A tyrosine stands on a helix of an archaeal Roadblock/LAMTOR2 domain-containing protein, with leucines on one side of it and lysines close by. Its ring offers a broad face for packing, and its hydroxyl can form hydrogen bonds. The surrounding site is addressed here by a 63-residue minibinder of three helices. All structures and binding effects that follow are computational predictions, with no experimental measurement behind them.

Target sequence: MKVKRHSINLEKLLWKYGESKSGGRYMQEILERIIVDFVKNSGVIAASIMDADGLLIVSHAPNISEDEQEASAGLMSQLLITAREVSSAAGFGEVQNLMTEAEKGKLFVMNASDVYFGFFTEPNVSLGYIRVQAKRTVDKIKSSI

Starting binder: STEEQVDKMSAKDQREYALFIRMQARASETKIDQGDPSAEYSREQVAYLREVARAVEEKARNQ

This is the structural model for those sequences.
């Protein structure tokens, strides 16, 4: 059977990307709106979307300084990278969810298929409410990518 | 070449391109899962697109 794995025209794919970009629509803008709505509706401190290597795609943190926002995104990234390495080395497969609970806050990172969704909360949040809002947000991210 | 064009992109543009590739792969995978014959790519091609996206993401990370 002759099924060609590499019969994809990469030149056409790159050209389609250029067309999509010139049409005035960026995926980052869509993803940013999703996390802006999440932060507003849930009251979390900061939220970010990262690629599989922990590189930031979008971030939103309206009530903290820009330096704190950058630091929070970096922390989410470091946690994701380490967790993926550990899970892979242990043979557990792809990371689905992470949470850290500390005296002054909680950090969450969730798998959203091709990207990861992360956010910081105050220590005394309703975990049930946050998990419902986060699940809905992950679903919106997945349907947008 | 296509690889040379991608190499010349900024890291930001490389990440955007990689995400675009993943969107194309996911769109076809969704159609395949629904039994929709209009899927642009086969499952093998979807897997290859994800390999290409990963390679572009690596380029962005190394810039």
């Amino acid at each position: 059977m002759k099924v060609k794995r590499h019969s994809i025209n990469l030149e056409k794919l790159l050209w389609k990307y250029g067309e999509s970009k010139s049409g005035g629509r960026y995926m980052q803008e869509i993803l940013e709106r999703i996390i802006v709505d999440f932060v507003k509706n849930s009251g979390v401190i900061a939220a970010s979307i990262m690629d599989a290597d922990g590189l930031l795609i979008v971030s939103h943190a309206p009530n903290i300084s820009e330096d704190e926002q950058e630091a929070s995104a970096g922390l989410m990234s470091q946690l994701l990278i380490t967790a993926r390495e550990v899970s892979s080395a242990a043979g557990f497969g792809e990371v689905q969810n992470l949470m850290t609970e500390a005296e002054k806050g909680k950090l969450f990172v969730m798998n959203a298929s091709d990207v990861y969704f992360g956010f910081f909360t105050e220590p005394n949040v309703s975990l049930g409410y946050i998990r419902v809002q986060a699940k809905r947000t992950v679903d919106k991210i997945k349907s947008s990518i | 070449s296509t690889e040379e064009q991608v190499d010349k992109m900024s890291a930001k543009d490389q990440r955007e391109y990689a995400l675009f590739i993943r969107m194309q792969a996911r769109a076809s995978e969704t159609k395949i899962d629904q039994g929709d014959p209009s899927a642009e790519y086969s499952r093998e091609q979807v897997a290859y697109l994800r390999e290409v996206a990963r390679a572009v993401e690596e380029k962005a990370r190394n810039q």

The binder's second helix lies against target Leu13, Tyr17 and Met27. Its first helix meets target Leu10 and Leu14, and its third runs beside the target's N-terminal loop, around Ile8. Each design is compared with the reference, the best binder so far, which is initially the starting sequence.

Within the binder, the Y17T replacement decreases predicted affinity for the target. The binder's own Tyr17, in the second helix, packs against target Leu14 and Tyr17, whereas the threonine cannot be placed with confidence. A short, branched side chain probably cannot cover the surface that the ring does. The tyrosine stays.

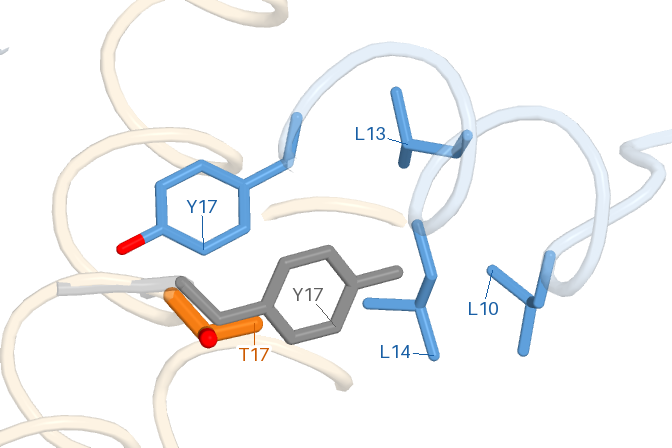
Y17T beside target Leu10, Leu13, Leu14 and Tyr17, with the old side chain gray, the new one orange and target residues blue. Here and below, any dashes link polar atoms that lie close in one sampled model; the text goes by what most predictions agree on, which may be fewer bonds.

R50K probably leaves the binder holding the target about as tightly as before. Arg50, in the third helix, only grazes target Asp114, and the lysine finds no lasting partner. The charge is conserved and little contact is at stake, so the reference stands.

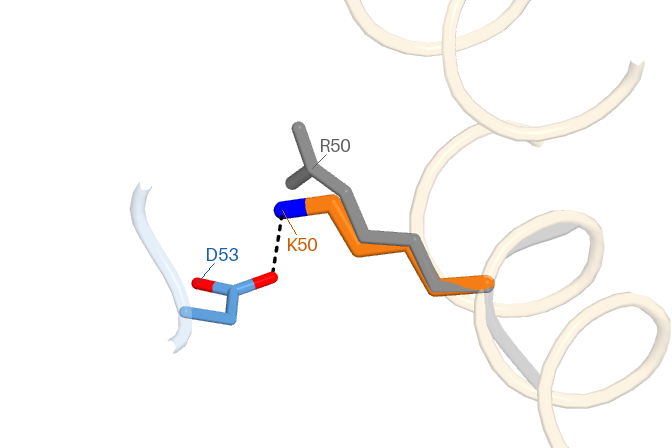
R50K near target Asp53, with the old binder superimposed on the new pose.

For the L19V+R22L design, the interface is predicted to bind no differently. In the second helix, Leu19 packs on target Met27, while Val19 meets Gln28 and Ile57. Arg22 lies against target Asp114, while Leu22 meets Asp51 and Ile57. Binder Arg26 also loses its hydrogen bond to target Ser113. New packing may offset the losses, but the pair is not adopted.

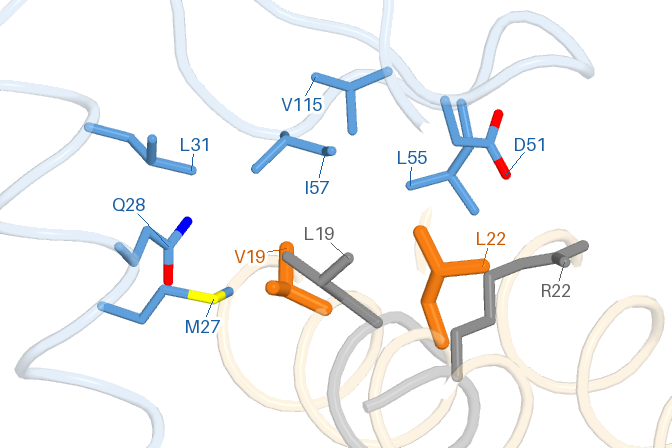
L19V+R22L among target Met27, Gln28, Leu31, Asp51, Leu55, Ile57 and Val115.

Once E51Y is in the sequence, expected affinity is essentially unchanged. Glu51, in the third helix, has no stable contact with the target, and the tyrosine's placement is uncertain. Nothing suggests that the ring finds a surface to cover, and the glutamate remains.

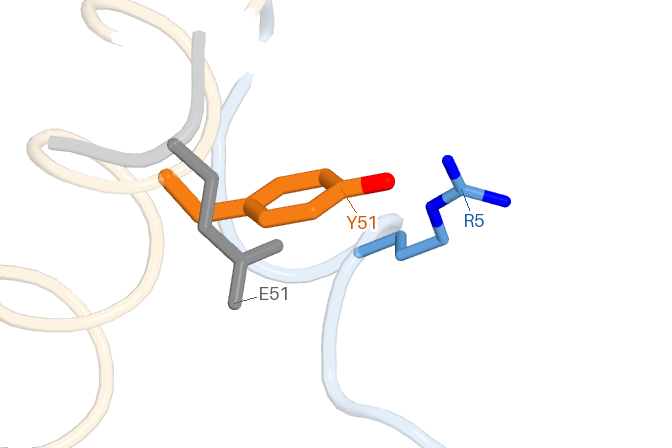
E51Y near target Arg5.

With E16S on the binder, modelled affinity roughly matches the reference. Glu16, in the second helix, forms a salt bridge with target Lys21, hydrogen-bonds to target Tyr17, and packs on that ring and Gln28. Serine keeps only the interactions with the tyrosine. The salt bridge thus seems to be worth little, as is common where water competes for both charges. Serine is not carried forward.

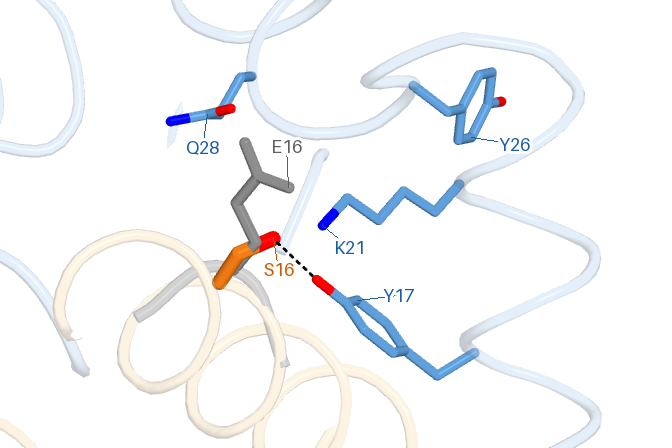
E16S with target Tyr17, Lys21, Tyr26 and Gln28.

The next design, D13Y+E44F, is predicted to destabilize binding. Asp13, in the second helix, pairs with target Lys21, while Glu44, in the third, has no regular partner. Neither new ring has a well-defined position. Losing the ion pair may matter, but so may the added bulk at either site, and the two replacements cannot be judged separately. Both are dropped.

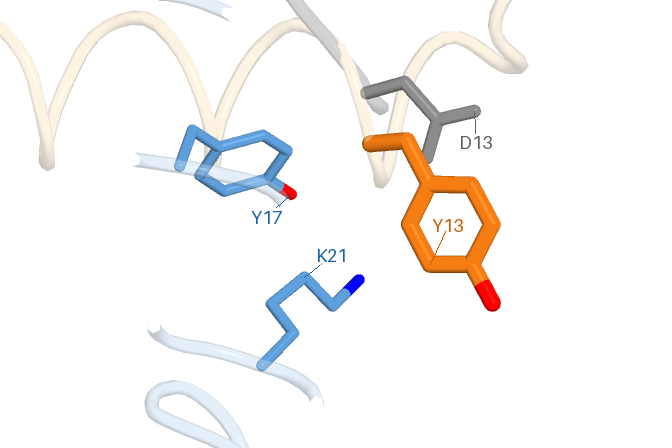
D13Y with target Tyr17 and Lys21.

Within the third helix, Q45S does not appreciably alter predicted affinity. Gln45 hydrogen-bonds to target Ser7 and packs on Ile8. The shorter serine is not reliably placed, so the contacts do not explain why it is tolerated. The reference is unchanged.

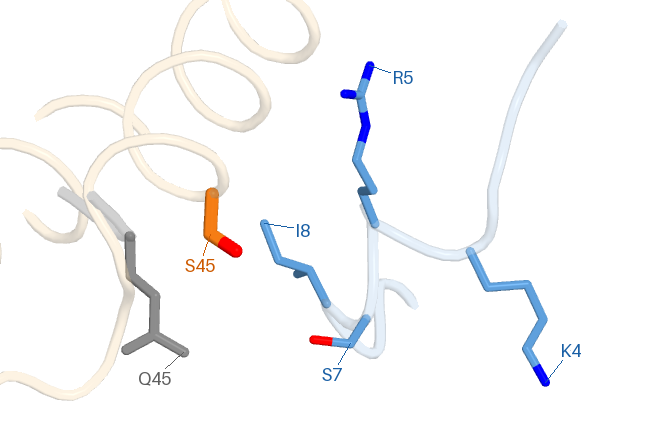
Q45S beside target Lys4, Arg5, Ser7 and Ile8.

Y41F is expected to leave the binder attached just about as tightly. Tyr41, in the loop before the third helix, rests on target Ile8. Phenylalanine keeps the ring and omits the hydroxyl, which suggests that the hydroxyl adds little, although the new ring's position is unresolved. Tyrosine is retained.

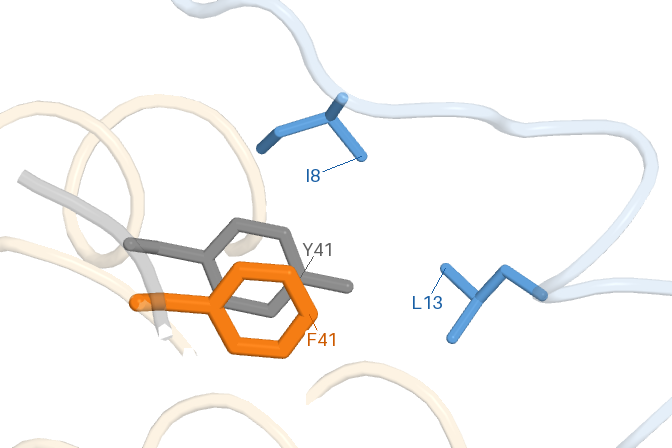
Y41F with target Ile8 and Leu13.

For the I21L design, computed binding is much the same. Both isomers pack from the second helix onto target Leu13, which appears to accept either shape. Elsewhere, binder Arg15 gains a salt bridge to target Asp51, while binder Lys12 comes near the like charge of target Arg25. Isoleucine stays.

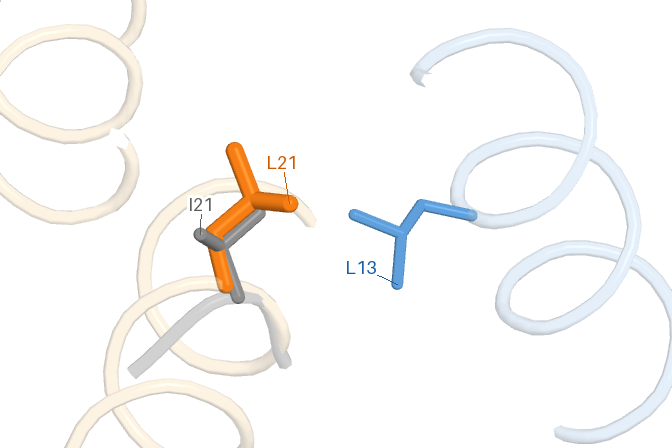
I21L against target Leu13.

Once F20W+Q45E is in the sequence, predicted affinity is higher. Phe20, in the second helix, packs on target Lys16 and Tyr17, and the larger tryptophan extends that coverage to Leu13. Glu45 keeps the glutamine's hydrogen bond to target Ser7 and its packing on Ile8. Binder Glu16 loses its hold on target Tyr17, and binder Leu19 leaves Met27. The wider ring is a plausible source of the gain, but the new charge beside the target's basic N-terminal loop could also contribute, and neither is tested alone. This design becomes the reference.

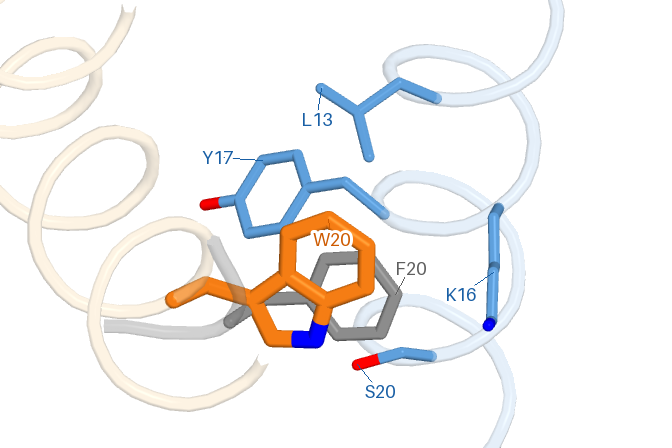
F20W with target Leu13, Lys16, Tyr17 and Ser20.

With Q24H on the binder, modelled affinity rises above the reference. Gln24, in the second helix, makes no persistent contact, and the histidine only brushes target Lys16 and Ile145. Its neighbors change more: binder Leu19 returns to target Met27, and binder Arg26 trades its contacts with Ser113 and Lys142 for a salt bridge to Asp114. The benefit may therefore be indirect, arising from how the helix sits. His24 is carried forward.

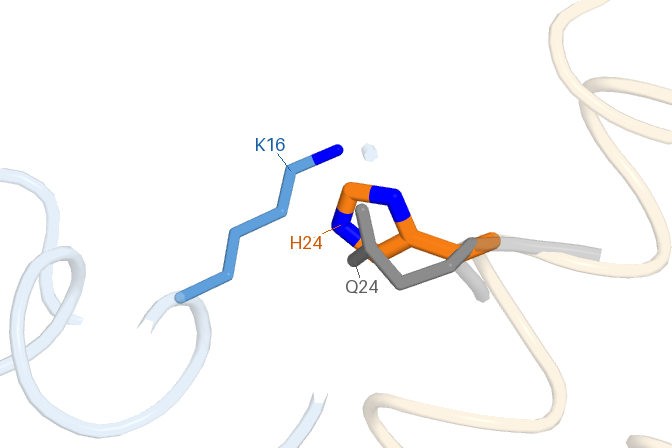
Q24H near target Lys16.

The following design, E16M, is predicted to stabilize binding. In the current reference, Glu16 pairs with target Lys21 and hydrogen-bonds to Tyr26 and Gln28. Methionine gives these up and packs on target Gln28 and Ile57, while binder Thr2 loses a contact with Leu14. This fits the earlier serine result: the charge seems dispensable, but a gain apparently takes a side chain long and nonpolar enough to use the isoleucine's surface. Met16 joins the reference.

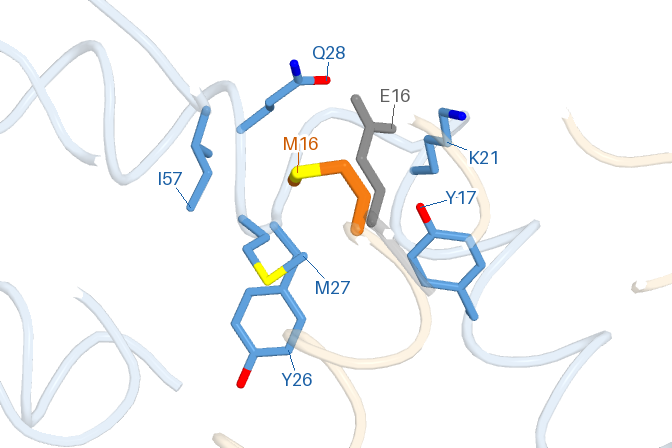
E16M among target Tyr17, Lys21, Tyr26, Met27, Gln28 and Ile57.

Within the binder, Y17M+E44Q lowers predicted affinity. Methionine meets the same target residues as the tyrosine, Leu14 and Tyr17. Glu44 by now packs on target Arg5, a contact that glutamine does not keep. A flexible chain may substitute poorly for a flat ring, in keeping with the threonine result, but removing a negative charge near the arginine could also be costly. Neither replacement is kept.

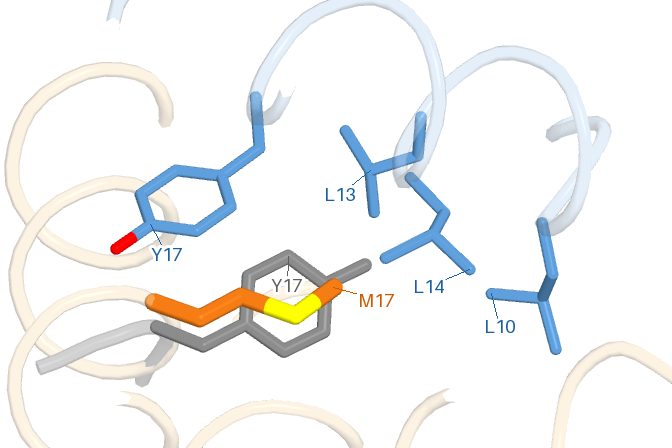
Y17M with target Leu10, Leu13, Leu14 and Tyr17.

T2F probably leaves the binder holding the target less tightly. At the start of the first helix, threonine and phenylalanine both pack on target Leu10. The larger ring gains no new partner, though the contacts alone do not explain a loss. Thr2 remains in the reference.

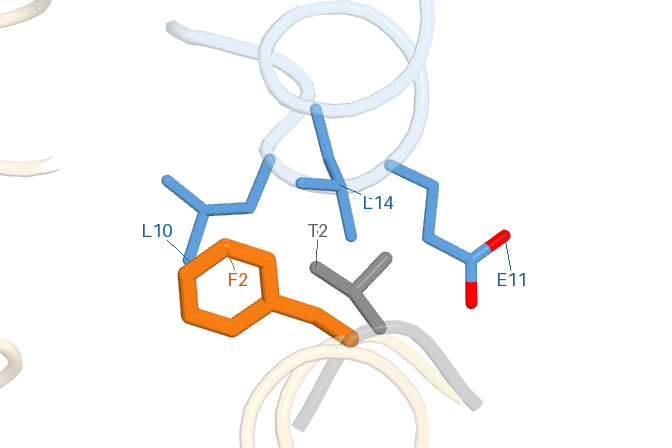
T2F beside target Leu10, Glu11 and Leu14.

For the K12R design, the interface is predicted to bind better. Lys12, early in the second helix, makes only glancing contact with target Gln28 and Leu55. Arginine hydrogen-bonds to the backbone of target Leu56. Binder Met23 also gains packing on Asp114, while the salt bridge from binder Asp13 to Lys21 lapses. Since the charge is conserved, the advantage likely lies in the reach and hydrogen-bonding geometry of the guanidinium group. Arg12 is adopted.

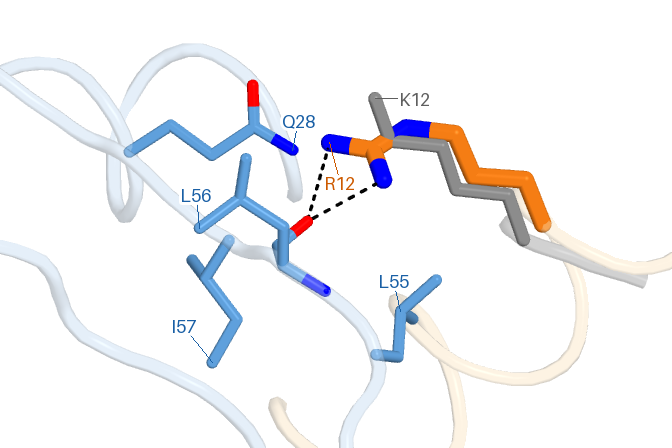
K12R with target Gln28, Leu55, Leu56 and Ile57.

Once M23L is in the sequence, expected affinity is far lower. Met23, in the second helix, spans target Met27, Asp114 and Ile145, while leucine keeps Met27 and Ile145 but misses Asp114. Binder Leu19 also loses Asp114, His24 loses Ile145, and Glu57 approaches the like charge of target Asp53. Binder Met16 gains packing on Met27, and Arg26 exchanges packing on Ser113 for a hydrogen bond, but these evidently do not compensate. The shorter, branched leucine seems to unsettle a fit that depends on a slender, flexible chain. Methionine stays.

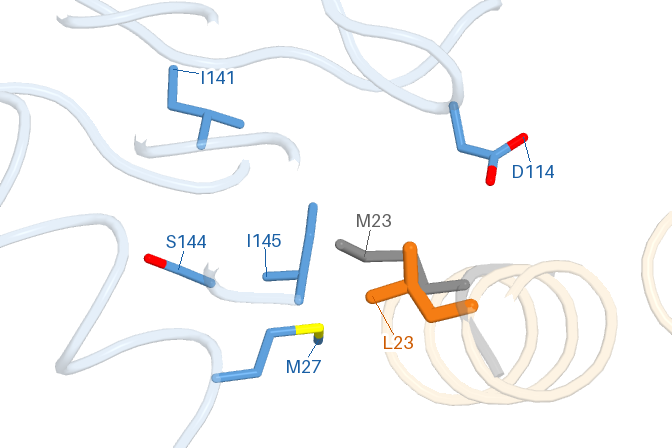
M23L among target Met27, Asp114, Ile141, Ser144 and Ile145.

With T2Y on the binder, modelled affinity increases over the reference. Thr2 packs on target Leu10, whereas tyrosine covers Leu10, Glu11 and Leu14, and binder Met9 gains contact with Leu14 as well. Given the phenylalanine result, a ring alone seems insufficient. The hydroxyl may suit the polar edge near Glu11, although no hydrogen bond is seen and the two rings are tried on references that differ at position 12. Tyr2 is kept.

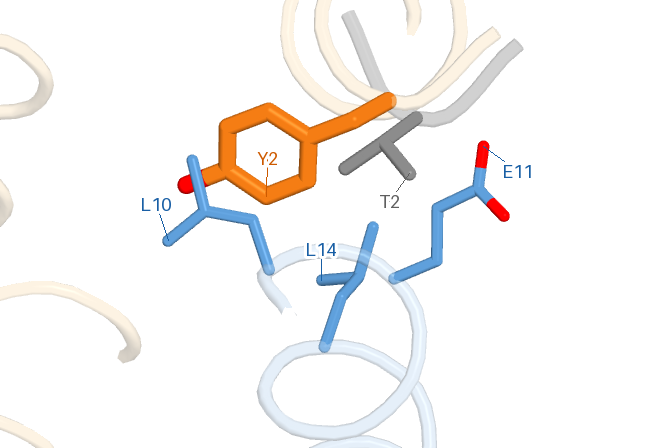
T2Y beside target Leu10, Glu11 and Leu14.

The best design overall carries T2Y+K12R+E16M+F20W+Q24H+Q45E. It is predicted to bind far better than the starting binder, and its interface is modelled with confidence.

Final binder: SYEEQVDKMSARDQRMYALWIRMHARASETKIDQGDPSAEYSREEVAYLREVARAVEEKARNQ

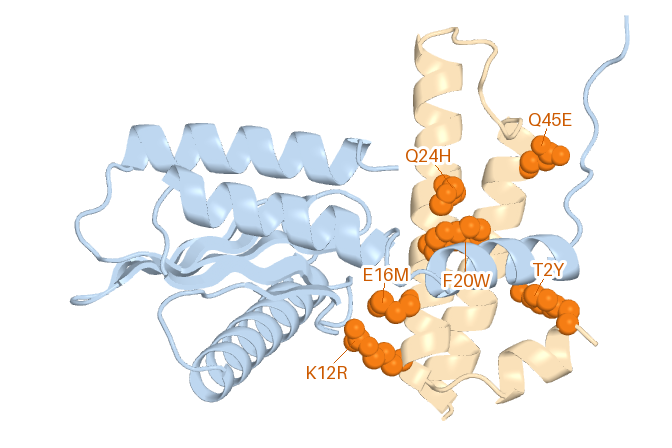
The final complex, with the target pale blue, the binder pale orange and the side chains that differ from the start shown as orange spheres.

The predictions favor broad aromatic coverage of the target helix that bears Leu10, Leu13, Leu14 and Tyr17. The binder supplies it with tyrosines at positions 2 and 17 and a tryptophan at 20, the last introduced together with Glu45. Either isoleucine or leucine serves at 21. Further along the site, the preference is for long, flexible nonpolar chains: methionine at binder position 16, against target Gln28 and Ile57, and especially at 23, between target Met27, Asp114 and Ile145.

Around this core, the models favor arginine at binder position 12, reaching the backbone of target Leu56, and histidine at 24, beside Ile145. In the final complex, binder Asp13 again pairs with target Lys21, Arg15 with Asp51, and Arg26 with Asp114, though none of these salt bridges is tested in isolation. Binder positions 41, 45, 50 and 51 tolerate the single replacements tried. The replacements to avoid, on these predictions, are leucine at 23 above all, threonine at 17 and phenylalanine at 2, along with the pairs D13Y+E44F and Y17M+E44Q.